Researcher: Where does this start, and how does the design sit on its target?

Modeller: The target is the large ribosomal subunit protein bL9 from Clostridia, possibly just one domain of it. The binder is a 93-residue minibinder. Structures and binding changes alike are what a computational model predicts, not what anyone has observed.
Target sequence: MKVILLQDVPGTGKKGEILNVSDGYARNFLFPRKWAMQATDKAVKEVERRKEIERRNEAEKLKEAQDLANTLEGKTVVVNSKAGEGGKLYGSVTAQEVADALKRYFAIDIDKRKIDLKESVRQLGESKLEVKLHPGVSANMILKVVEDK
Starting binder sequence: PSADAREQSKLALAIFKWHIERLVRRVKRLVKDNPGAPKKAKKKAVKIGDKLVKHFPKVVLKEEFDEPADMAEEARKSKDLVKELKKILKKLD

Modelled complex:
């Protein structure tokens, strides 16, 4: 019997796979647990349609990330920080603070782990910053730390 | 206003355009990808898409924003409209 796995099933296959299994295995193990469904021609066509939609959506996400990277390239993100004597910060600027600035000023939601400060930022002024927008797509930006006041 | 402030405003505008254009495409895709959705939900989706294309971006882009945070807030409101639309269309699958 041809089945579509609705989740990973160890020893059988991965979620979304279309496989042939014994009728007993399908009827007595997979179907009662809702771990698979029968791969009728209609069900297979719907799975293929969903896969095509997903592939198109991933291609679109890549293009969107490339467009954003081109817009951001060489541009400045500003972070306000408290500084002491000589423009030294009380602590270093964190990736989270950069992520918060991108969200606040540009509505860009990005995980702090995608922000590479290159080196510790402990002073007012400009430094290099890399923002990873998508696998294989990054923007090299300038972090400008300004004193809060 | 300083040259830096003008550059930040230009950047915020470019990113706002990127947000709106991306959201409009996603609304159109959501409607196309959910043909079984009720007529009422499809009409709402088209109406939201029309707002984003014709009214929301044109009104916002023709008005000067003094601060990038104001443009980001308008982009965030537009994102929330699309999120609401996604929930409507998913509930009907």
């Amino acid at each position: 019997m041809k089945v579509i796995l609705l989740q990973d099933v160890p020893g059988t296959g991965k979620k979304g796979e279309i496989l042939n299994v014994s009728d007993g295995y399908a009827r007595n193990f997979l179907f009662p647990r809702k771990w698979a469904m029968q791969a009728t021609d209609k069900a297979v066509k719907e799975v293929e349609r969903r896969k095509e939609i997903e592939r198109r959506n991933e291609a679109e996400k890549l293009k969107e990330a490339q467009d954003l990277a081109n817009t951001l390239e060489g541009k400045t993100v500003v972070v306000n920080s408290k500084a002491g004597e000589g423009g030294k910060l009380y602590g270093s600027v964190t990736a989270q603070e950069v992520a918060d600035a991108l969200k606040r000023y540009f509505a860009i939601d990005i995980d702090k782990r995608k922000i590479d400060l290159k080196e510790s930022v402990r002073q007012l002024g400009e430094s290099k910053l890399e923002v990873k927008l998508h696998p294989g797509v990054s923007a090299n930006m300038i972090l400008k730390v300004v004193e809060d006041k | 206003p300083s040259a830096d402030a003008r550059e930040q405003s230009k950047l915020a505008l470019a990113i706002f355009k990127w947000h709106i254009e991306r959201l409009v495409r996603r609304v159109k895709r959501l409607v196309k990808d959910n043909p079984g959705a009720p007529k009422k939900a499809k009409k709402k989706a088209v109406k939201i898409g029309d707002k984003l294309v014709k009214h929301f971006p044109k009104v916002v882009l023709k008005e000067e924003f003094d601060e990038p945070a104001d443009m980001a807030e308008e982009a965030r409101k537009s994102k929330d409209l699309v999120k609401e639309l996604k929930k409507i269309l998913k509930k009907l699958d």
The binder lays helix 1 along the target, with helix 3 beside it. In helix 1, Leu11, Ala12 and Ile15 press on the target's Phe106, Leu11 also meeting Lys75 and Ile15 also meeting Leu72 and Ile108. Trp18 covers the target's Glu64, Asp67 and Leu68. Further along, Arg25, Arg26 and Arg29 pair with the target's acidic Glu60 and Glu64, and Asp33 pairs with its Arg56. At the other end, Asp4 pairs with the target's Lys144, and Gln8 hydrogen-bonds to the backbone of Thr76. From helix 3, Ala72 rests on the target's Tyr105, Phe106 and Ala107, while Arg76 and Lys79 reach backbone nearby. This is the first template.

Researcher: Are R25K and D33K, made together in helix 1, likely to hurt the interaction with the target?

Modeller: Yes, the pair is predicted to hurt it, so the template stays. Arg25 bridges the target's Glu60 and Glu64, but Lys25 only grazes them. Asp33 pairs with the target's Arg56 and rests on Ile53; Lys33 keeps neither contact. Placing a positive charge near Arg56 probably doesn't help, though the binder also shifts and the round can't separate the two changes.

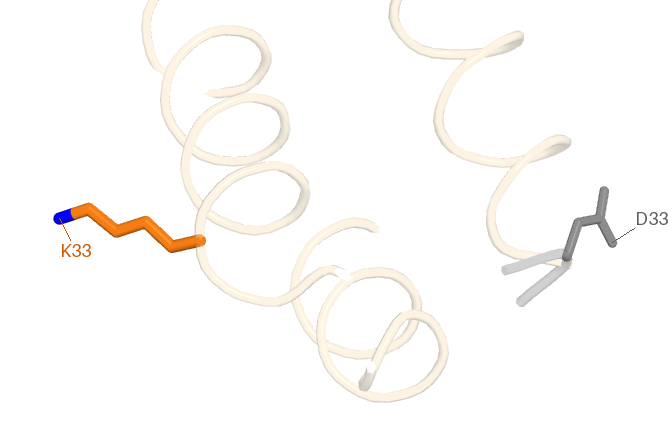
D33K, with the old binder laid onto the new pose; the old side chain is gray and the new one orange, and no target residue (these would be blue) is close enough to draw. In every panel, a dashed line is a polar contact in that particular model; the text goes by what most predictions agree on, which may be fewer bonds.

Researcher: What is the effect of L11K plus R25K on how well the binder recognises the target?

Modeller: Predicted recognition suffers badly, and the template is unchanged. Leu11 starts out against the target's Phe106 and Lys75. With both changes in, the model can't place the binder reliably, so there are no new contacts to read. A likely factor is that Lys11 brings charge to a greasy contact and sits near the target's own Lys75, but R25K is present too.

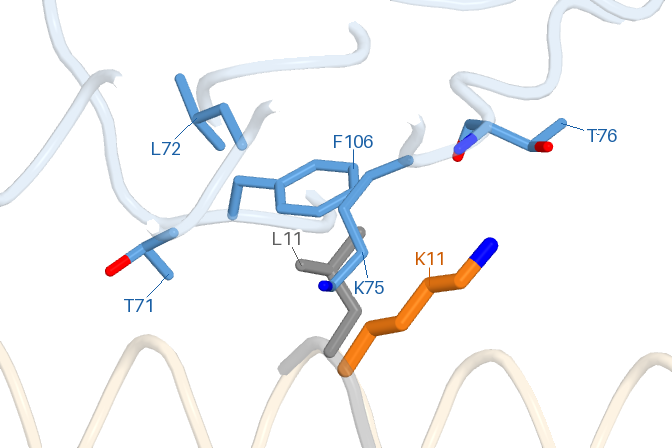
L11K, shown with the target's Thr71, Leu72, Lys75, Thr76 and Phe106.

Researcher: How would you describe the impact of W18Y and R29K on binding?

Modeller: Negative, by the model's estimate; the template holds. Tyr18 keeps the hydrogen bond to the backbone of the target's Glu64 and still covers Asp67 and Leu68, but no longer packs on Glu64. Arg29 gives up its salt bridge to the target's Glu60, and Lys29 hydrogen-bonds to Asn57 instead. The smaller aromatic ring and the lost ion pair may both cost something, but the pose moves and neither change is isolated.

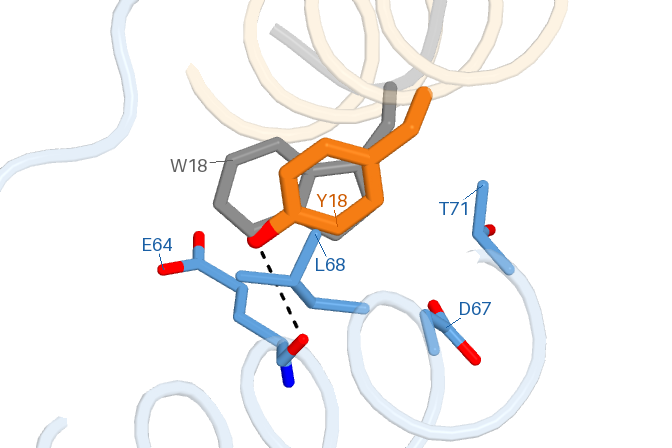
W18Y, shown with the target's Glu64, Asp67, Leu68 and Thr71.

Researcher: Do R26A in helix 1 and A69F in helix 3 improve binding, or are they a liability?

Modeller: Neither; the prediction is about level, and the template stays. Arg26 loses its salt bridge with the target's Glu64, while Phe69 finds no steady contact where Ala69 had only grazed Arg104 and Tyr105. Contacts from Ala12, Ala72 and Lys79 also drop out. Perhaps Arg26 is partly redundant, since Arg25 can serve the same acidic patch.

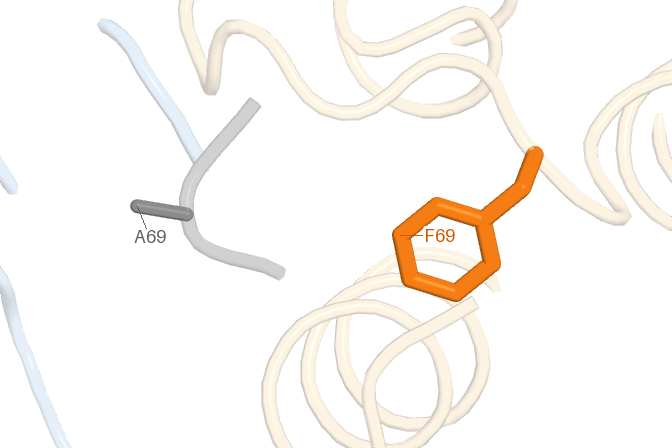
A69F, with the old binder laid onto the new pose; no target residue is close enough to draw.

Researcher: Would R25N with A69K hurt the interaction?

Modeller: Probably not; the computed binding stays about the same, and the template is kept. Asn25 has no charge to offer the target's Glu60 and Glu64, so that salt bridge goes. Lys69 makes no steady contact. Lys79 also loses its contacts with the target's Ala107 and Asp109, while the binder's Phe56 gains packing on Phe106. The other arginines may cover for Arg25, though a compensating effect from A69K can't be excluded.

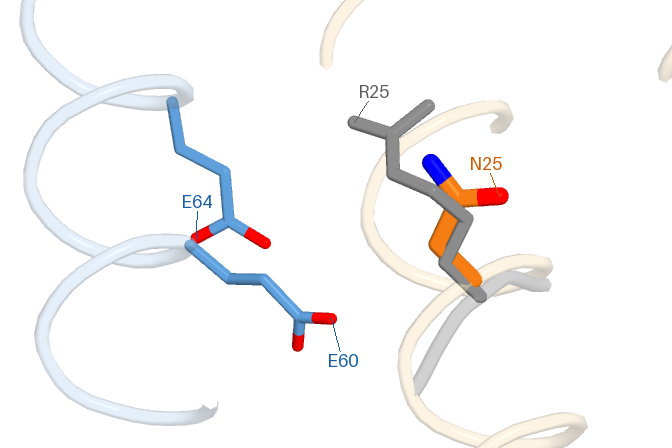
R25N, shown with the target's Glu60 and Glu64.

Researcher: What do L11N and A69V do to recognition of the target?

Modeller: Recognition is predicted to be much poorer, so the template stands. As with L11K, the model settles on no trustworthy placement, and the new contacts can't be judged. Asn11 is polar where Leu11 met the target's Phe106, which plausibly matters. A69V is along for the ride, so the blame isn't strictly assigned, but both rounds that replace Leu11 end this way.

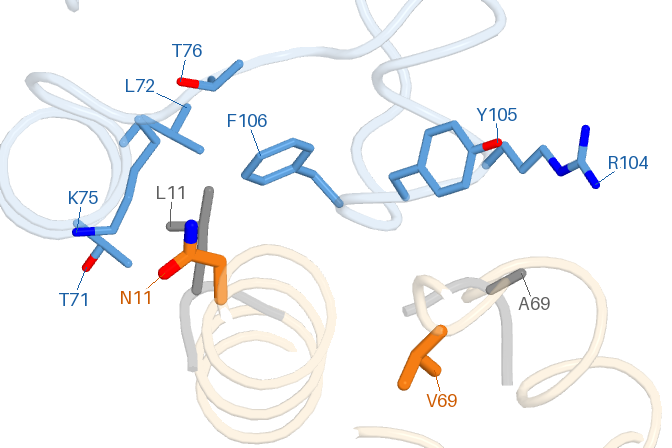
L11N and A69V, shown with the target's Thr71, Leu72, Lys75, Thr76, Arg104, Tyr105 and Phe106.

Researcher: How would you describe the impact of M71L, a single change in helix 3?

Modeller: Positive, according to the prediction, and M71L joins the template. Neither Met71 nor Leu71 steadily touches the target, so the contacts don't explain the gain. An effect inside the binder is possible, since this swaps one greasy side chain for another, but that is only a guess.

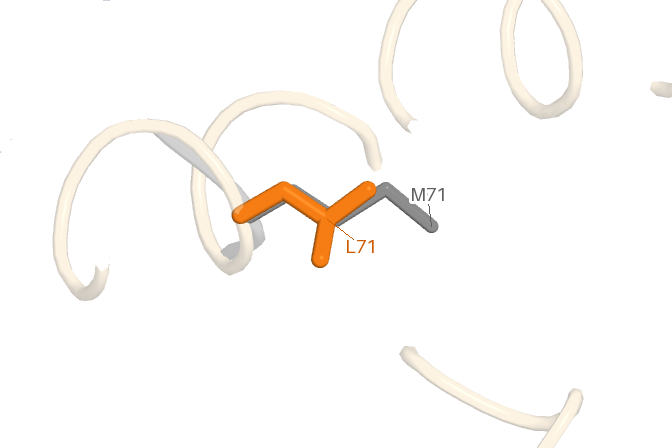
M71L, with no target residue close enough to draw.

Researcher: On that new template, do K32M and A72V improve binding, or are they a liability?

Modeller: They are a predicted liability, and the template keeps Lys32 and Ala72. Met32 merely grazes the target's Arg56. Val72 loses the contacts Ala72 makes with the target's Tyr105, Phe106 and Ala107, and nearby contacts from Pro68, Arg76 and Lys79 go as well. Valine's extra bulk may be too much for this close approach, though K32M could contribute.

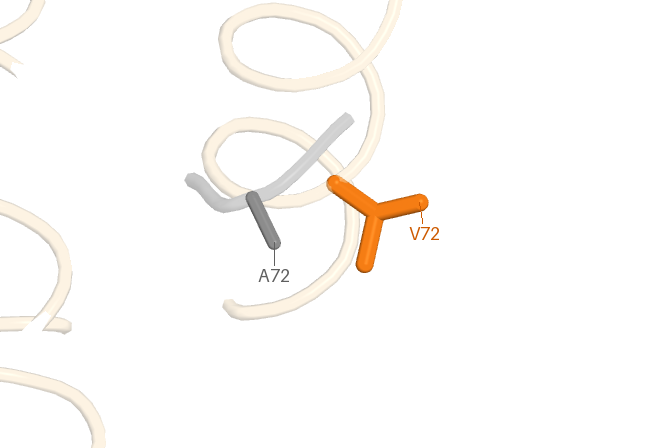
A72V, with the old binder laid onto the new pose; no target residue is close enough to draw.

Researcher: Is the interaction likely to be hurt by Q8Y together with A69S?

Modeller: Yes, the model expects weaker binding, so the template doesn't move. Tyr8 keeps packing on the target's Val78 and adds Tyr105 and Phe106, but gives up Gln8's hydrogen bond to the backbone of Thr76. Asp4 also loses its salt bridge with the target's Lys144. More aromatic contact apparently doesn't repay those polar losses, with the caveat that Ser69 changes too.

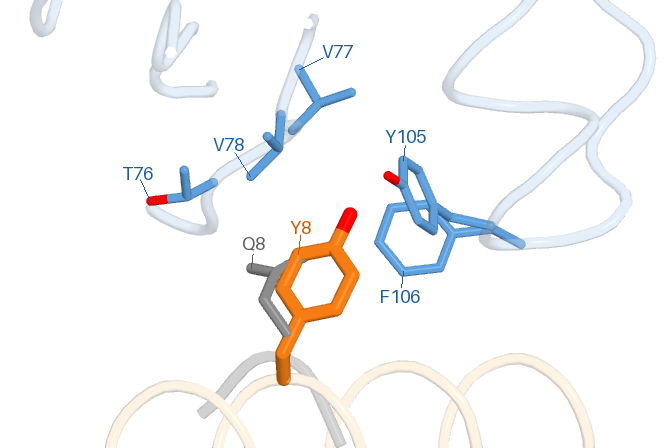
Q8Y, shown with the target's Thr76, Val77, Val78, Tyr105 and Phe106.

Researcher: What about I15M, on its own? How does it affect recognition?

Modeller: Predicted recognition suffers, and Ile15 stays in the template. Met15 keeps the target's Leu72, Phe106 and Ile108 and even adds Leu68, so its own contacts don't explain the drop. Ala12 does lose its packing on Phe106, so the longer side chain may be disturbing its neighbour.

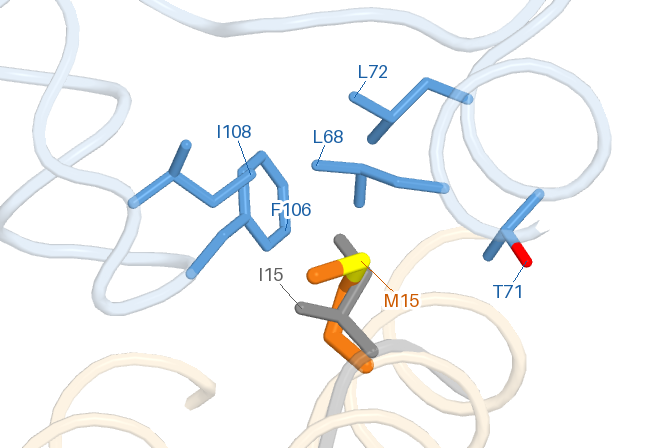
I15M, shown with the target's Leu68, Thr71, Leu72, Phe106 and Ile108.

Researcher: How would you describe the impact of D4G combined with Q8Y?

Modeller: Negative, by prediction, with no update to the template. Gly4 has no side chain to pair with the target's Lys144. Tyr8 again trades the hydrogen bond at Thr76 for packing on Tyr105 and Phe106. Losing two polar anchors at this end is a reasonable explanation, but the round doesn't say how much each is worth.

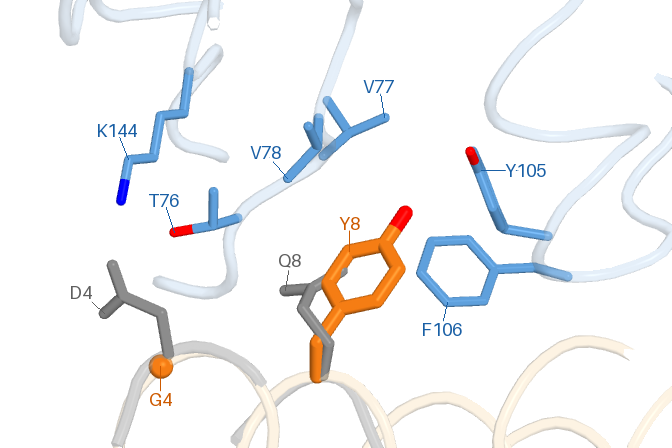
Q8Y and D4G, shown with the target's Thr76, Val77, Val78, Tyr105, Phe106 and Lys144.

Researcher: Do A12K and D33A improve binding, or are they a liability?

Modeller: A liability, the model suggests; the template remains as it was. Lys12 still packs on the target's Phe106 and adds Tyr105. Ala33 loses both the salt bridge to Arg56 and the packing on Ile53, and Arg29 lets go of Arg56 and Glu60. The missing acid at position 33 is a plausible cause, yet the charge added at position 12 may matter as well.

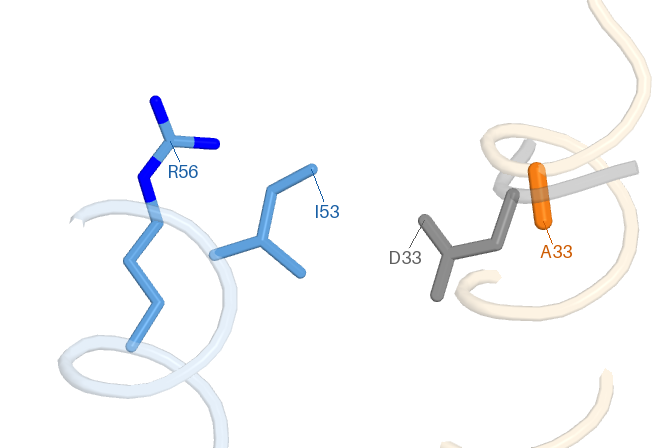
D33A, shown with the target's Ile53 and Arg56.

Researcher: Is Q8R alone likely to hurt the interaction?

Modeller: Yes, and severely, in the model's estimate, so Gln8 stays in the template. Arg8 holds neither the hydrogen bond to the backbone of Thr76 nor the packing on Val78. Pro68 and Ala72 lose contacts with the target's aromatic pair too. A large positive side chain may sit badly here, with the target's Lys75 and Lys144 in the neighbourhood.

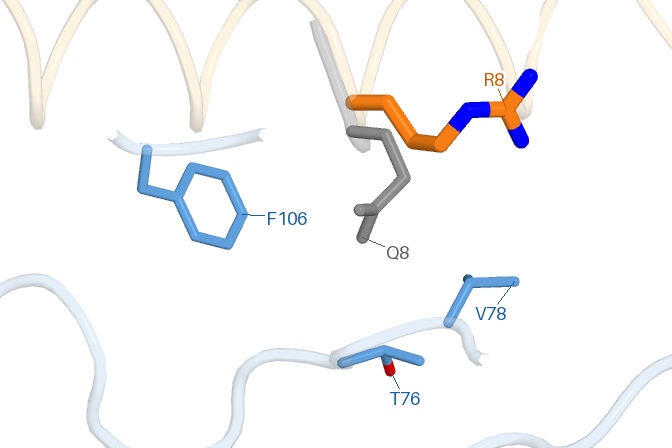
Q8R, shown with the target's Thr76, Val78 and Phe106.

Researcher: What is the effect on recognition of L61A in helix 2 and K79Y in helix 3?

Modeller: Recognition is predicted to improve, so both changes enter the template alongside M71L. The contacts don't readily say why. Position 61 doesn't touch the target before or after, and Tyr79 drops Lys79's salt bridge with the target's Asp109. Arg22 gains a salt bridge with Glu64, which may help. Which change matters is unresolved.

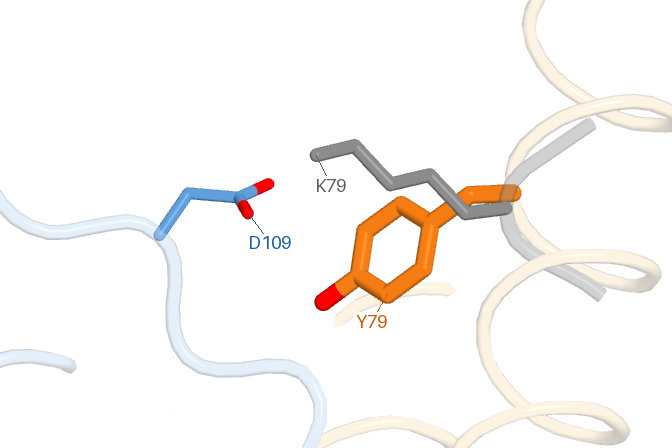
K79Y, shown with the target's Asp109.

Researcher: How would you describe the impact of V24E and D70E on this template?

Modeller: Negative, most likely, and the template is kept. None of these side chains, old or new, steadily touches the target, so the interface offers no explanation. D70E preserves the charge, whereas V24E puts charge where a greasy residue was, possibly unsettling the binder itself.

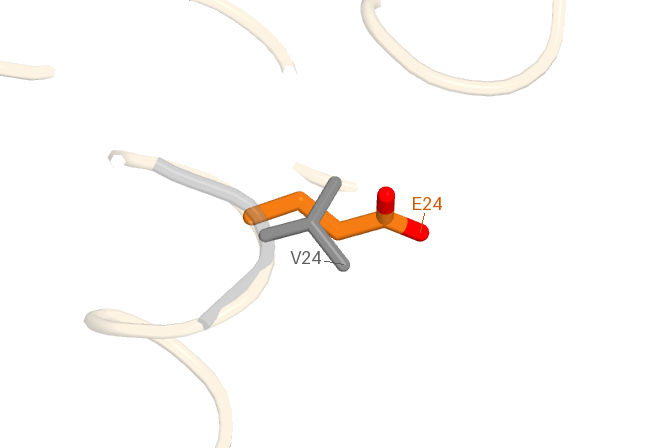
V24E, with no target residue close enough to draw.

Researcher: Does I15V improve binding, or is it a liability?

Modeller: Neither; it's predicted to be neutral, and the template keeps Ile15. Val15 still packs on the target's Phe106 and Ile108, exchanging Leu72 for Leu68. Asp33 loses its packing on Ile53 and its backbone hydrogen bond to Arg49, while Ala69 gains Tyr105. Valine is also greasy and branched, which probably explains the tolerance.

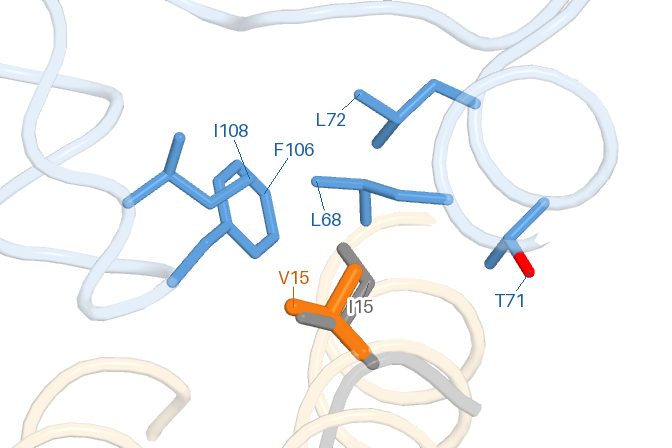
I15V, shown with the target's Leu68, Thr71, Leu72, Phe106 and Ile108.

Researcher: And would K86E, towards the end of helix 3, hurt the interaction?

Modeller: Probably not; the interaction is expected to stay about the same, and the template is unchanged. Neither Lys86 nor Glu86 contacts the target, so reversing the charge there seems to matter little. The one contact lost is Asp33's backbone hydrogen bond to Arg49.

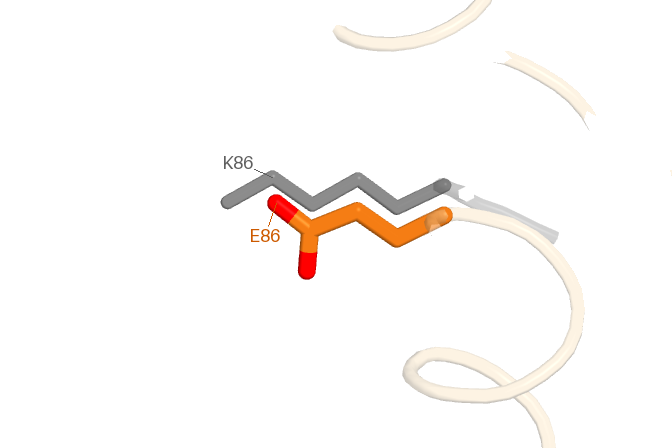
K86E, with no target residue close enough to draw.

Researcher: Which design stands at the end?

Modeller: The overall best is the template carrying M71L, L61A and K79Y, predicted to bind better than the start.
Final binder sequence: PSADAREQSKLALAIFKWHIERLVRRVKRLVKDNPGAPKKAKKKAVKIGDKLVKHFPKVVAKEEFDEPADLAEEARKSYDLVKELKKILKKLD

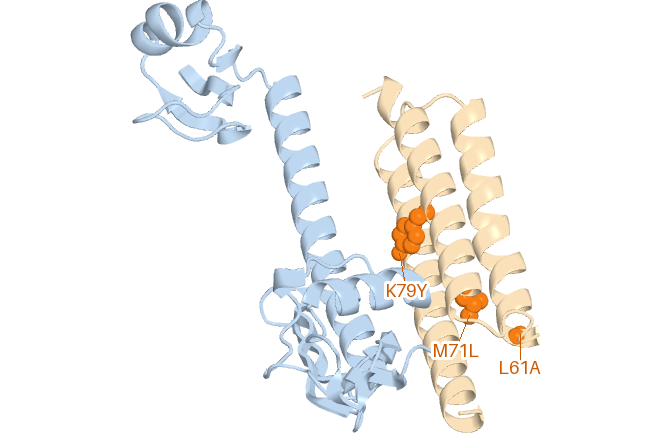
The whole final complex, target pale blue and binder pale orange, with the changed side chains Ala61, Leu71 and Tyr79 as orange spheres.

Researcher: So what does this target want from a binder?

Modeller: The predictions favor a greasy ridge on helix 1 facing the target's Phe106. Leu11 looks hardest to replace: Lys and Asn both coincide with collapse, though each came with a partner. Position 15 wants a branched greasy residue; Val is tolerated, Met isn't. Position 8 favors a neutral polar side chain that reaches the backbone of Thr76. Arg is clearly poor there, and Tyr does worse in both its pairings.

Around that ridge, the evidence is softer because changes came together. It favors small Ala72 against Tyr105 and Phe106, an acid at 33 for Arg56, an acid at 4 for Lys144, and Trp18 with Arg29 beside the acidic helix. Arg25 and Arg26 each seem expendable in at least one pairing, so one fewer positive charge there may be affordable. His19 and Arg76 also make contacts, but no round tests them.

What to avoid is charge or polarity at 11, positive charge at 8 or 33, and extra bulk at 72. And since the predicted gains come with changes that add no direct contact, positions away from the interface deserve attention too.